The target was a PepSY domain-containing protein from Aeromonadales: MKTKIILALTTVAFALTAHAAQDPVPEIIFVPDNAQVVEAENKWFGGFELEANISGSTLLDISEQAKAFYTDKGFELSQEQADDDDIELLFVKEQESVEVDIELEHNDIIEYSVDYETK

The starting binder was this nanobody, numbered sequentially along its chain: EVQLVESGGGVVQPGGSLRLSCAASGFPFGKFSMSWVRQAPGKGPEWVSSISRDGDSTMYADSVKGRFTISRDNSKNTLYLQMNSLRPEDTALYYCAKDSPSGRGFRRSSQGTLVTVSS

The two are predicted to dock like this:
Amino acid sequence: MKTKIILALTTVAFALTAHAAQDPVPEIIFVPDNAQVVEAENKWFGGFELEANISGSTLLDISEQAKAFYTDKGFELSQEQADDDDIELLFVKEQESVEVDIELEHNDIIEYSVDYETK
Amino acid sequence: EVQLVESGGGVVQPGGSLRLSCAASGFPFGKFSMSWVRQAPGKGPEWVSSISRDGDSTMYADSVKGRFTISRDNSKNTLYLQMNSLRPEDTALYYCAKDSPSGRGFRRSSQGTLVTVSS
């Protein structure tokens, strides 16, 4: 079993206080209905990044929703890696890329992140 | 899974130089813009610099402009930060991330490298 526990402990202190960096979320960013957004911001060179916490869903359900969402927008699923605690998806469309990371944490909380790049 | 491993930190005197490296794996490094972020003792994260996915565009925090240079080598999946004319206020834990203008939220994937500038 590979260790995936790099730095998870060092970032906990900032997650629940972060309402300062919440730009309006573009339509290209999939946000599941029950997501609590903790970070949402435009990136320097175009693109957007979002982080959210989700409860009451499963990794697989969120993954299938993301696949449906991005396929409907003309993206192709270029890469998928999955294990018991983690699903990583890469969607591509011409110069656009979307990486979705869905990670199960303790207490059935899922960390959901989207990293959108254009150009 | 995304993995980022920083190196090159150390102890230097004011006016000295260091070059940081960030080895990336688990994602298509060349499709994403990247950032350096630092966290000084007792302070929140501070964005330092960002670079576009092809390396053609860069941004710097005002506090480091003219002293620091961000670069990347997509053939080696590596991000760099050349730090010149170091000052005591540059003392911090430095880490890389996919581009994050706020400097928050994404340190989960890396442990950083410590830079201490002290006489």

No experiments stand behind these structures or binding outcomes; all are computed predictions.

In the first round, modeling suggested that changing the binder's F to M at position 32 and S to D at position 57 cost a great deal of affinity. F32 had rested against target E99, D115 and E117, and S57 against target F45. The variant could not be placed reliably on the target. A charge beside the F45 ring may have been unfavorable, but the changes were not separated. The starting design remained the running best.

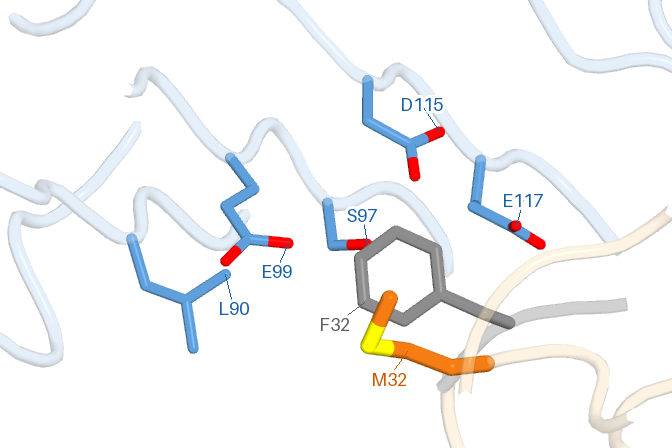
F to M at position 32 near target E99, D115 and E117, with the old side chain gray, the new one orange and target residues blue. Throughout, dashed lines are the polar contacts of just the one model drawn; some don't hold up in repeat predictions, and the text doesn't count them.

Assessed with R to S at position 53, the binder was predicted to underperform the running best. R53 had hydrogen-bonded to the side chain of target Q95 and the backbone of Q95 and K119, while lying against K119. Serine gave no dependable binding geometry, plausibly because it lacked arginine's reach and its array of hydrogen-bond donors. R53 stayed.

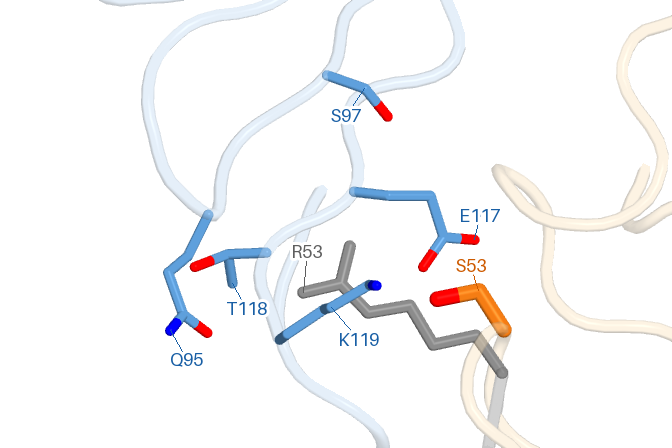
R to S at position 53, with target Q95, S97 and K119.

Given F to M at position 32 and R to Y at position 104, the variant was expected to surpass the running best, and both changes were carried forward. M32 kept the packing against target E99, D115 and E117. Where R104 had only grazed target T17, A20 and E39, Y104 settled against H19. Binder K98 gained a salt bridge to target D101, although hydrogen bonds from binder E1 to target Q81 and from binder R53 to the target Q95 side chain disappeared. With M32 accommodated here, D57 became the likelier cause of the first round's loss.

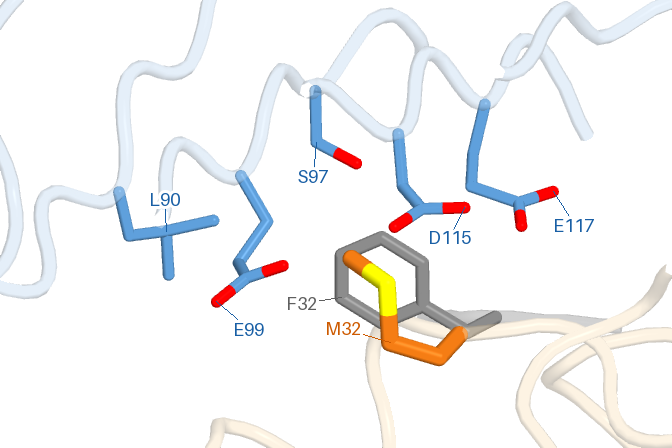
F to M at position 32, with target L90, E99, D115 and E117.

The predicted effect of R to Q at position 53 was a large decrease in binding, and the change was dropped. In the running best, R53 hydrogen-bonded to target S97 and the backbone of Q95 and K119. Glutamine could also donate hydrogen bonds, yet no credible complex emerged, suggesting that arginine's length or positive charge mattered.

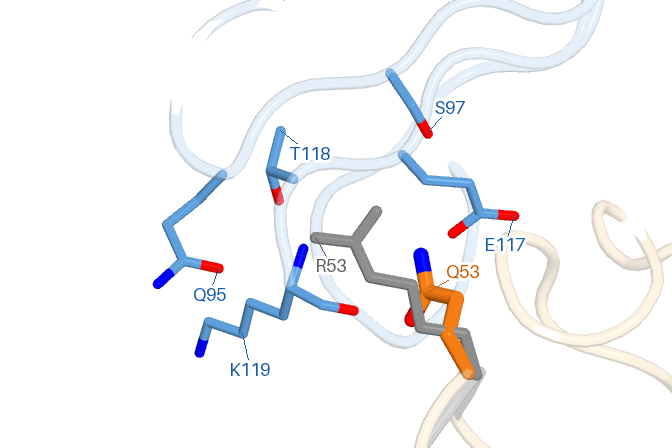
R to Q at position 53, laid onto the earlier design's pose beside target Q95, S97 and K119.

Modeling suggested that pairing R to Q at position 53 with Y to R at position 104 also sharply reduced affinity. The pair removed both the arginine that held the target backbone and the tyrosine that met target H19, leaving the binder's placement uncertain. Q53 alone had already been very costly, so little could be learned about R104. Neither was kept.

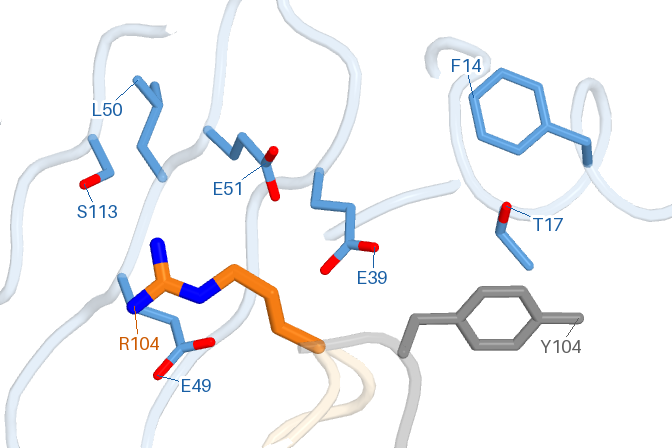
Y to R at position 104, with target T17, E39, E49 and E51.

With R to N at position 53 and S to H at position 102, the binder was computed to perform far below the running best. Besides giving up R53, it lost the small serine that hydrogen-bonded to target E39 and E41. Histidine may have crowded those glutamates, but without a trustworthy structure or a separate test this remained a guess. Both changes were discarded.

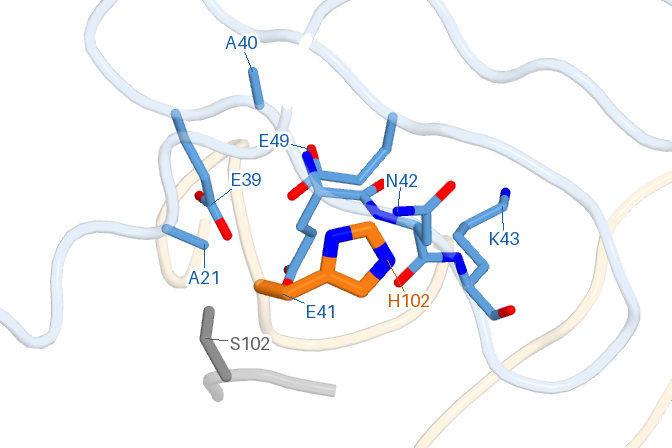
S to H at position 102, laid onto the earlier design's pose near target E39 and E41.

Given F to G at position 106, the variant was expected to bind better, and it became the running best. F106 had made no lasting target contact, whereas the G106 backbone hydrogen-bonded to target E51. Binder M32 meanwhile lost its packing on target D115. Glycine's freedom to adopt unusual backbone angles probably helped the loop approach the target, showing how removing a side chain could create a contact.

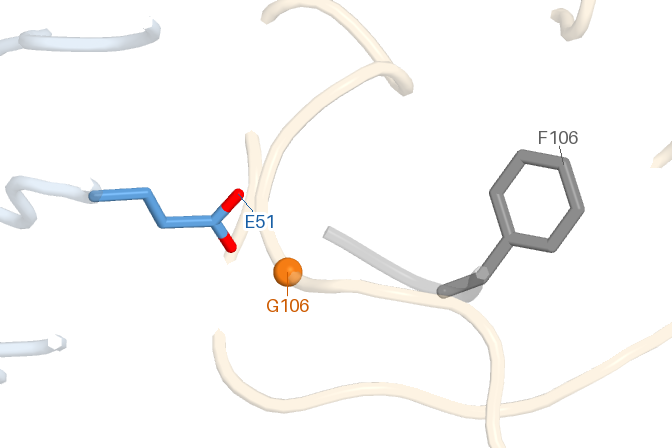
F to G at position 106 beside target E51, with the old binder laid onto the new pose.

For P to I at position 101, the prediction was a decrease in binding. P101 had nestled against target E41, K43 and W44. Isoleucine kept K43 and W44 but traded E41 for N42, and binder M32 regained target D115. Proline's compact ring, which also restrains the backbone, may have fitted this site better than a branched chain. The proline was retained.

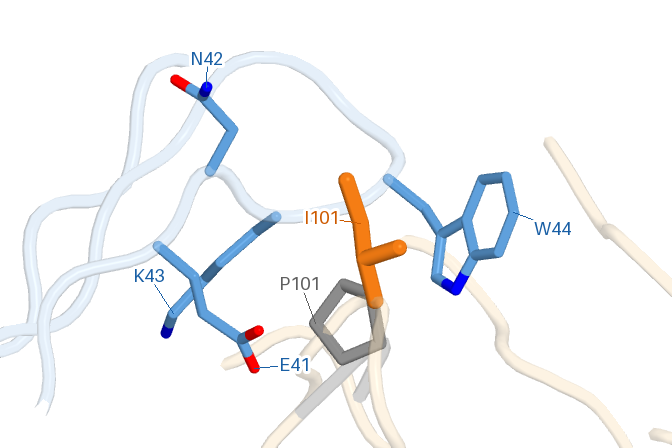
P to I at position 101, with target E41, N42, K43 and W44.

Modeling indicated a large loss of affinity upon changing P to L at position 101 and Y to R at position 104, so neither went forward. Like isoleucine, leucine touched target N42, K43 and W44 and no longer packed against E41. R104 merely brushed target residues 17 to 21 and E39, where Y104 had leaned on H19. Either change could have contributed.

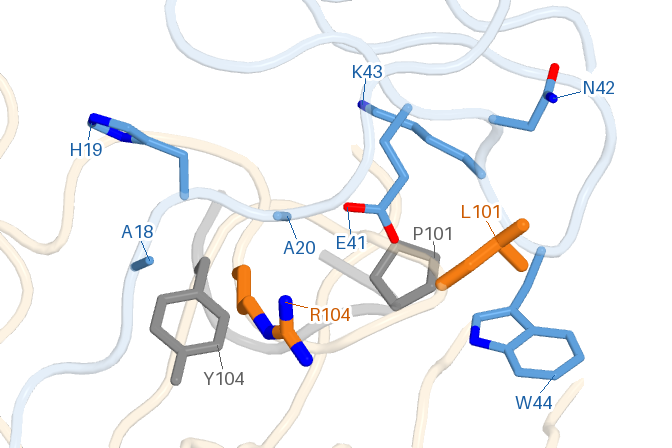
P to L at position 101 and Y to R at position 104, with target H19, E41, K43 and W44.

Assessed with D to T at position 99, the binder was predicted to trail the running best badly. D99 had lain against target K43 and hydrogen-bonded to the backbone of W44. Threonine yielded no convincing bound arrangement. A carboxylate probably suited this spot because it could accept a backbone hydrogen bond while complementing the nearby lysine. D99 stayed.

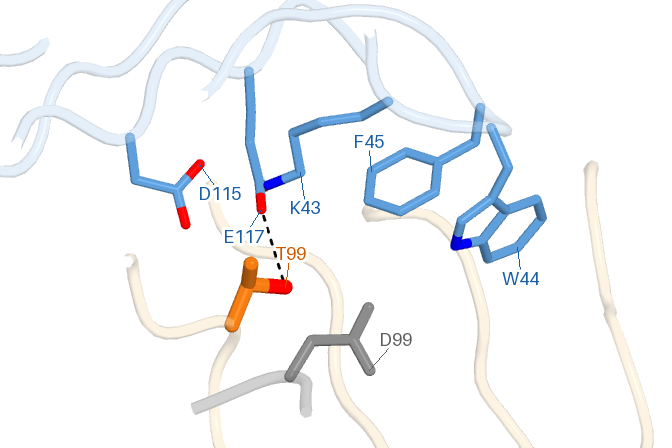
D to T at position 99, with target K43, W44 and F45.

Given R to Y at position 53 and R to V at position 107, the variant was expected to fall far short of the running best and was set aside. R53 had been bonding to the backbone of target Q95, T118 and K119. R107 had formed a salt bridge with target E111 and a backbone hydrogen bond to E51. Neither replacement offered a positive charge, and the model found no reliable fit. Since losing R53 was already harmful alone, the cost of V107 remained unclear.

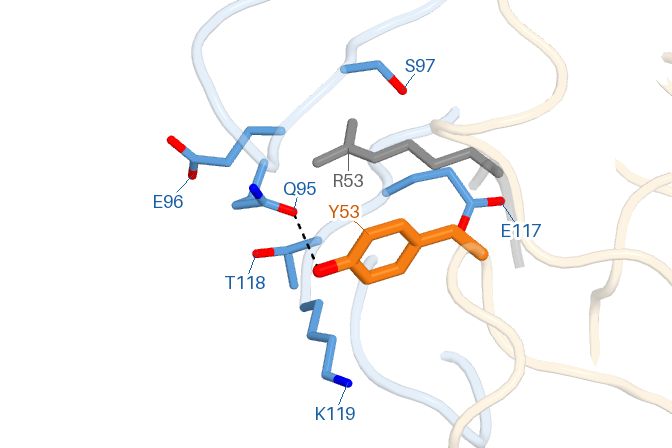
R to Y at position 53, with target Q95, T118 and K119.

The computed result of G to R at position 105 with R to W at position 107 was a steep drop in binding. G105 had skimmed target E39, E41, E49 and E51, an acidic patch that might seem to welcome arginine. However, tryptophan could not preserve the salt bridge to target E111, and the variant's binding mode was unresolved. Both rounds that removed R107 went poorly, although neither isolated it. The running best stood.

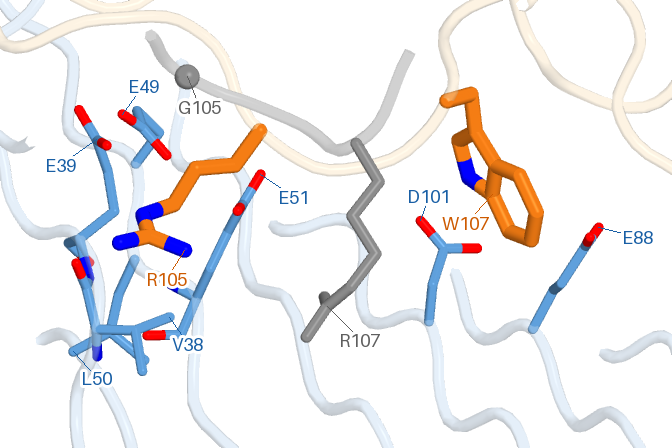
G to R at position 105 and R to W at position 107, laid onto the earlier design's pose near target E39, E49 and E51.

Modeling suggested that, upon changing P to T at position 101, the binder lost much of its affinity. Threonine added hydrogen bonds to target E41 and the N42 backbone, but the binder shifted. Although binder D99 gained packing on target W44, it lost K43; binder M32 left target E99, and binder K98 lost its salt bridge to target D101. Local gains apparently came at the expense of the wider fit, so proline again stayed.

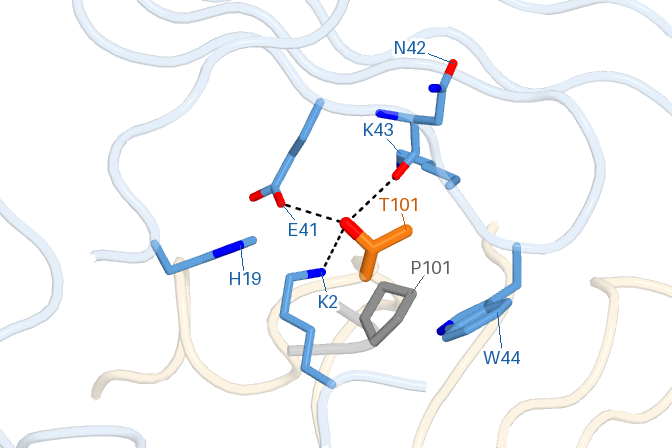
P to T at position 101, with target E41, N42, K43 and W44.

With S to G at position 52, the binder greatly underperformed the running best in the prediction, and the change was rejected. S52 had sat against the ring of target F45, and with glycine the complex could not be modeled with confidence. Unlike at position 106, glycine here removed a side chain that was making contact, and it may also have loosened the loop carrying binder R53.

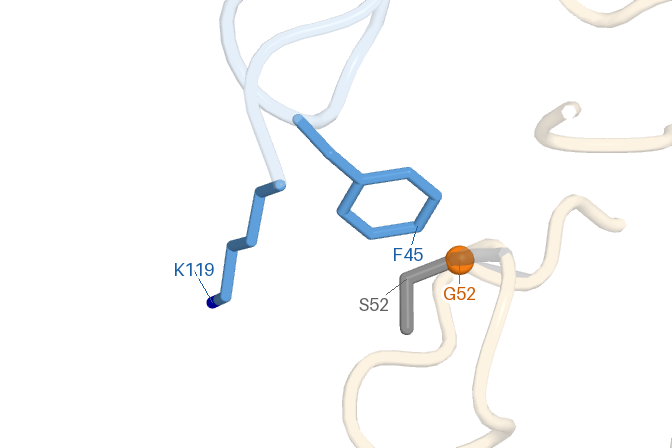
S to G at position 52, laid onto the earlier design's pose beside target F45 and K119.

Given S to T at position 57, the variant was expected to bind far more weakly than the running best. Both serine and threonine packed against target F45, so the contacts did not explain why an added methyl group cost so much. Together with the first round, this hinted at little tolerance for substitution there. S57 was kept.

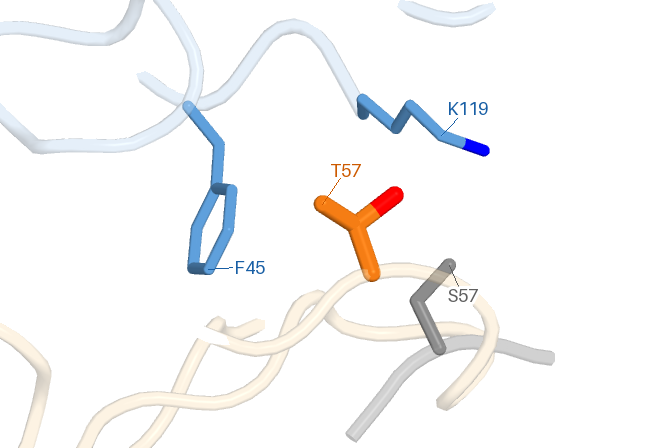
S to T at position 57, with target F45 and K119.

For S to R at position 33 with Y to T at position 104, predicted binding decreased greatly. S33 had touched target F45 and hydrogen-bonded to E117 through both backbone and side chain, while Y104 had rested on target H19. No well-defined complex resulted. Arginine may have been too bulky for the serine's site despite the neighboring negative charge, though losing the tyrosine could also have mattered. Neither change was adopted.

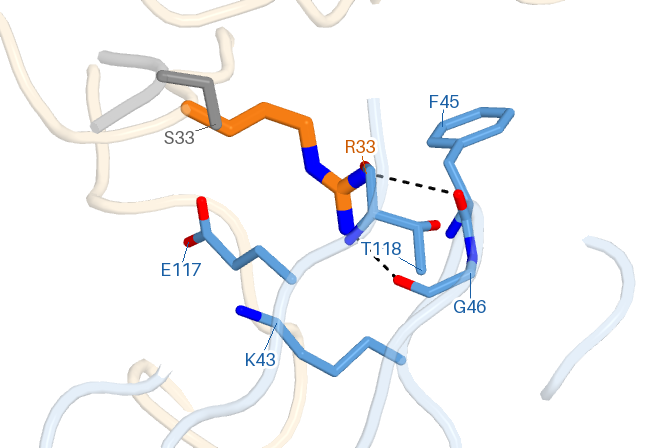
S to R at position 33, with target K43, F45 and E117.

Modeling suggested that the binder roughly retained its affinity upon changing Y to R at position 104 and G to L at position 105. This time R104 formed salt bridges with target E39, E49 and E51, replacing the tyrosine's packing on H19. L105 found no consistent partner, and binder G106 lost its hydrogen bond to target E51. Those losses, and the cost of pulling charged groups out of water, may have offset the new bridges. The running best was unchanged.

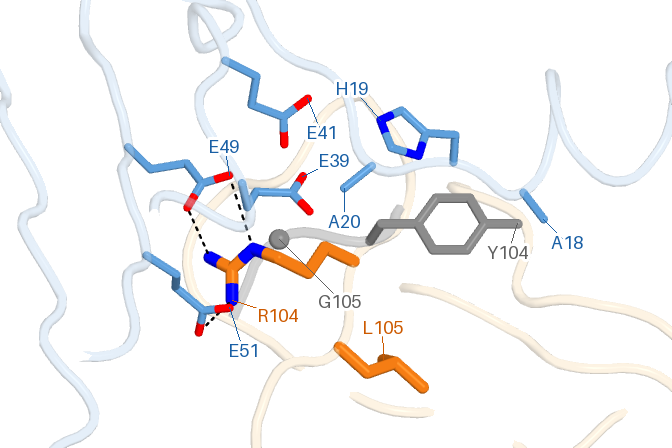
Y to R at position 104 and G to L at position 105, with target H19, E39, E49 and E51.

Assessed with K to Y at position 31 and G to L at position 105, the binder was predicted to outperform the running best and replaced it. K31 had scarcely reached target L90, S97 and E117, whereas Y31 packed against L90 and V92, a nonpolar patch suited to an aromatic ring. L105 again made no stable contact, but neighboring Y104 left target H19 to pack on E39 and E51 and hydrogen-bond to E51. Binder K98 lost its bridge to target D101, and binder S102 its bond to target E39. The gain could have come from Y31, the rearranged loop or both.

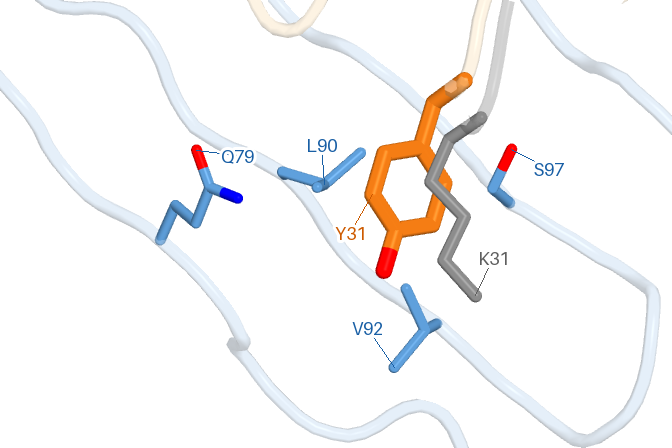
K to Y at position 31, with target L90, V92 and S97.

That variant was the best overall, with a confidently modeled interface and far better predicted binding than the start. It carried Y31, M32, Y104, L105 and G106: EVQLVESGGGVVQPGGSLRLSCAASGFPFGYMSMSWVRQAPGKGPEWVSSISRDGDSTMYADSVKGRFTISRDNSKNTLYLQMNSLRPEDTALYYCAKDSPSGYLGRRSSQGTLVTVSS

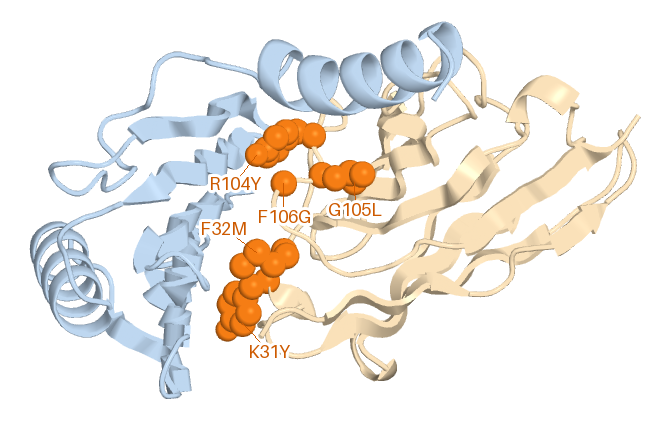
The whole final complex, with the target pale blue, the binder pale orange and side chains that differ from the start as orange spheres.

Taken together, the predictions favored a binder that surrounded target W44 and F45 with W47, M59 and small serines at positions 33, 50, 52 and 57, with S33 also bonding to target E117. They favored arginine at binder position 53 to reach target Q95, S97 and K119, and aspartate at 99, proline at 101 and probably serine at 102 along target E41 to W44. Positive side chains at binder positions 98 and 107 complemented the acidic strands, the former pairing with target E99 and D115 and the latter with E111.

The predicted gains came from glycine at binder position 106, although its bond to target E51 was absent from the final model, and from combinations that included tyrosines at 31, over target L90 and V92, and at 104, finally against target E39 and E51. The predictions argued against replacing binder R53, D99 or P101, trimming S52 or enlarging S57, and against counting on extra hydrogen bonds or salt bridges when they displaced existing contacts.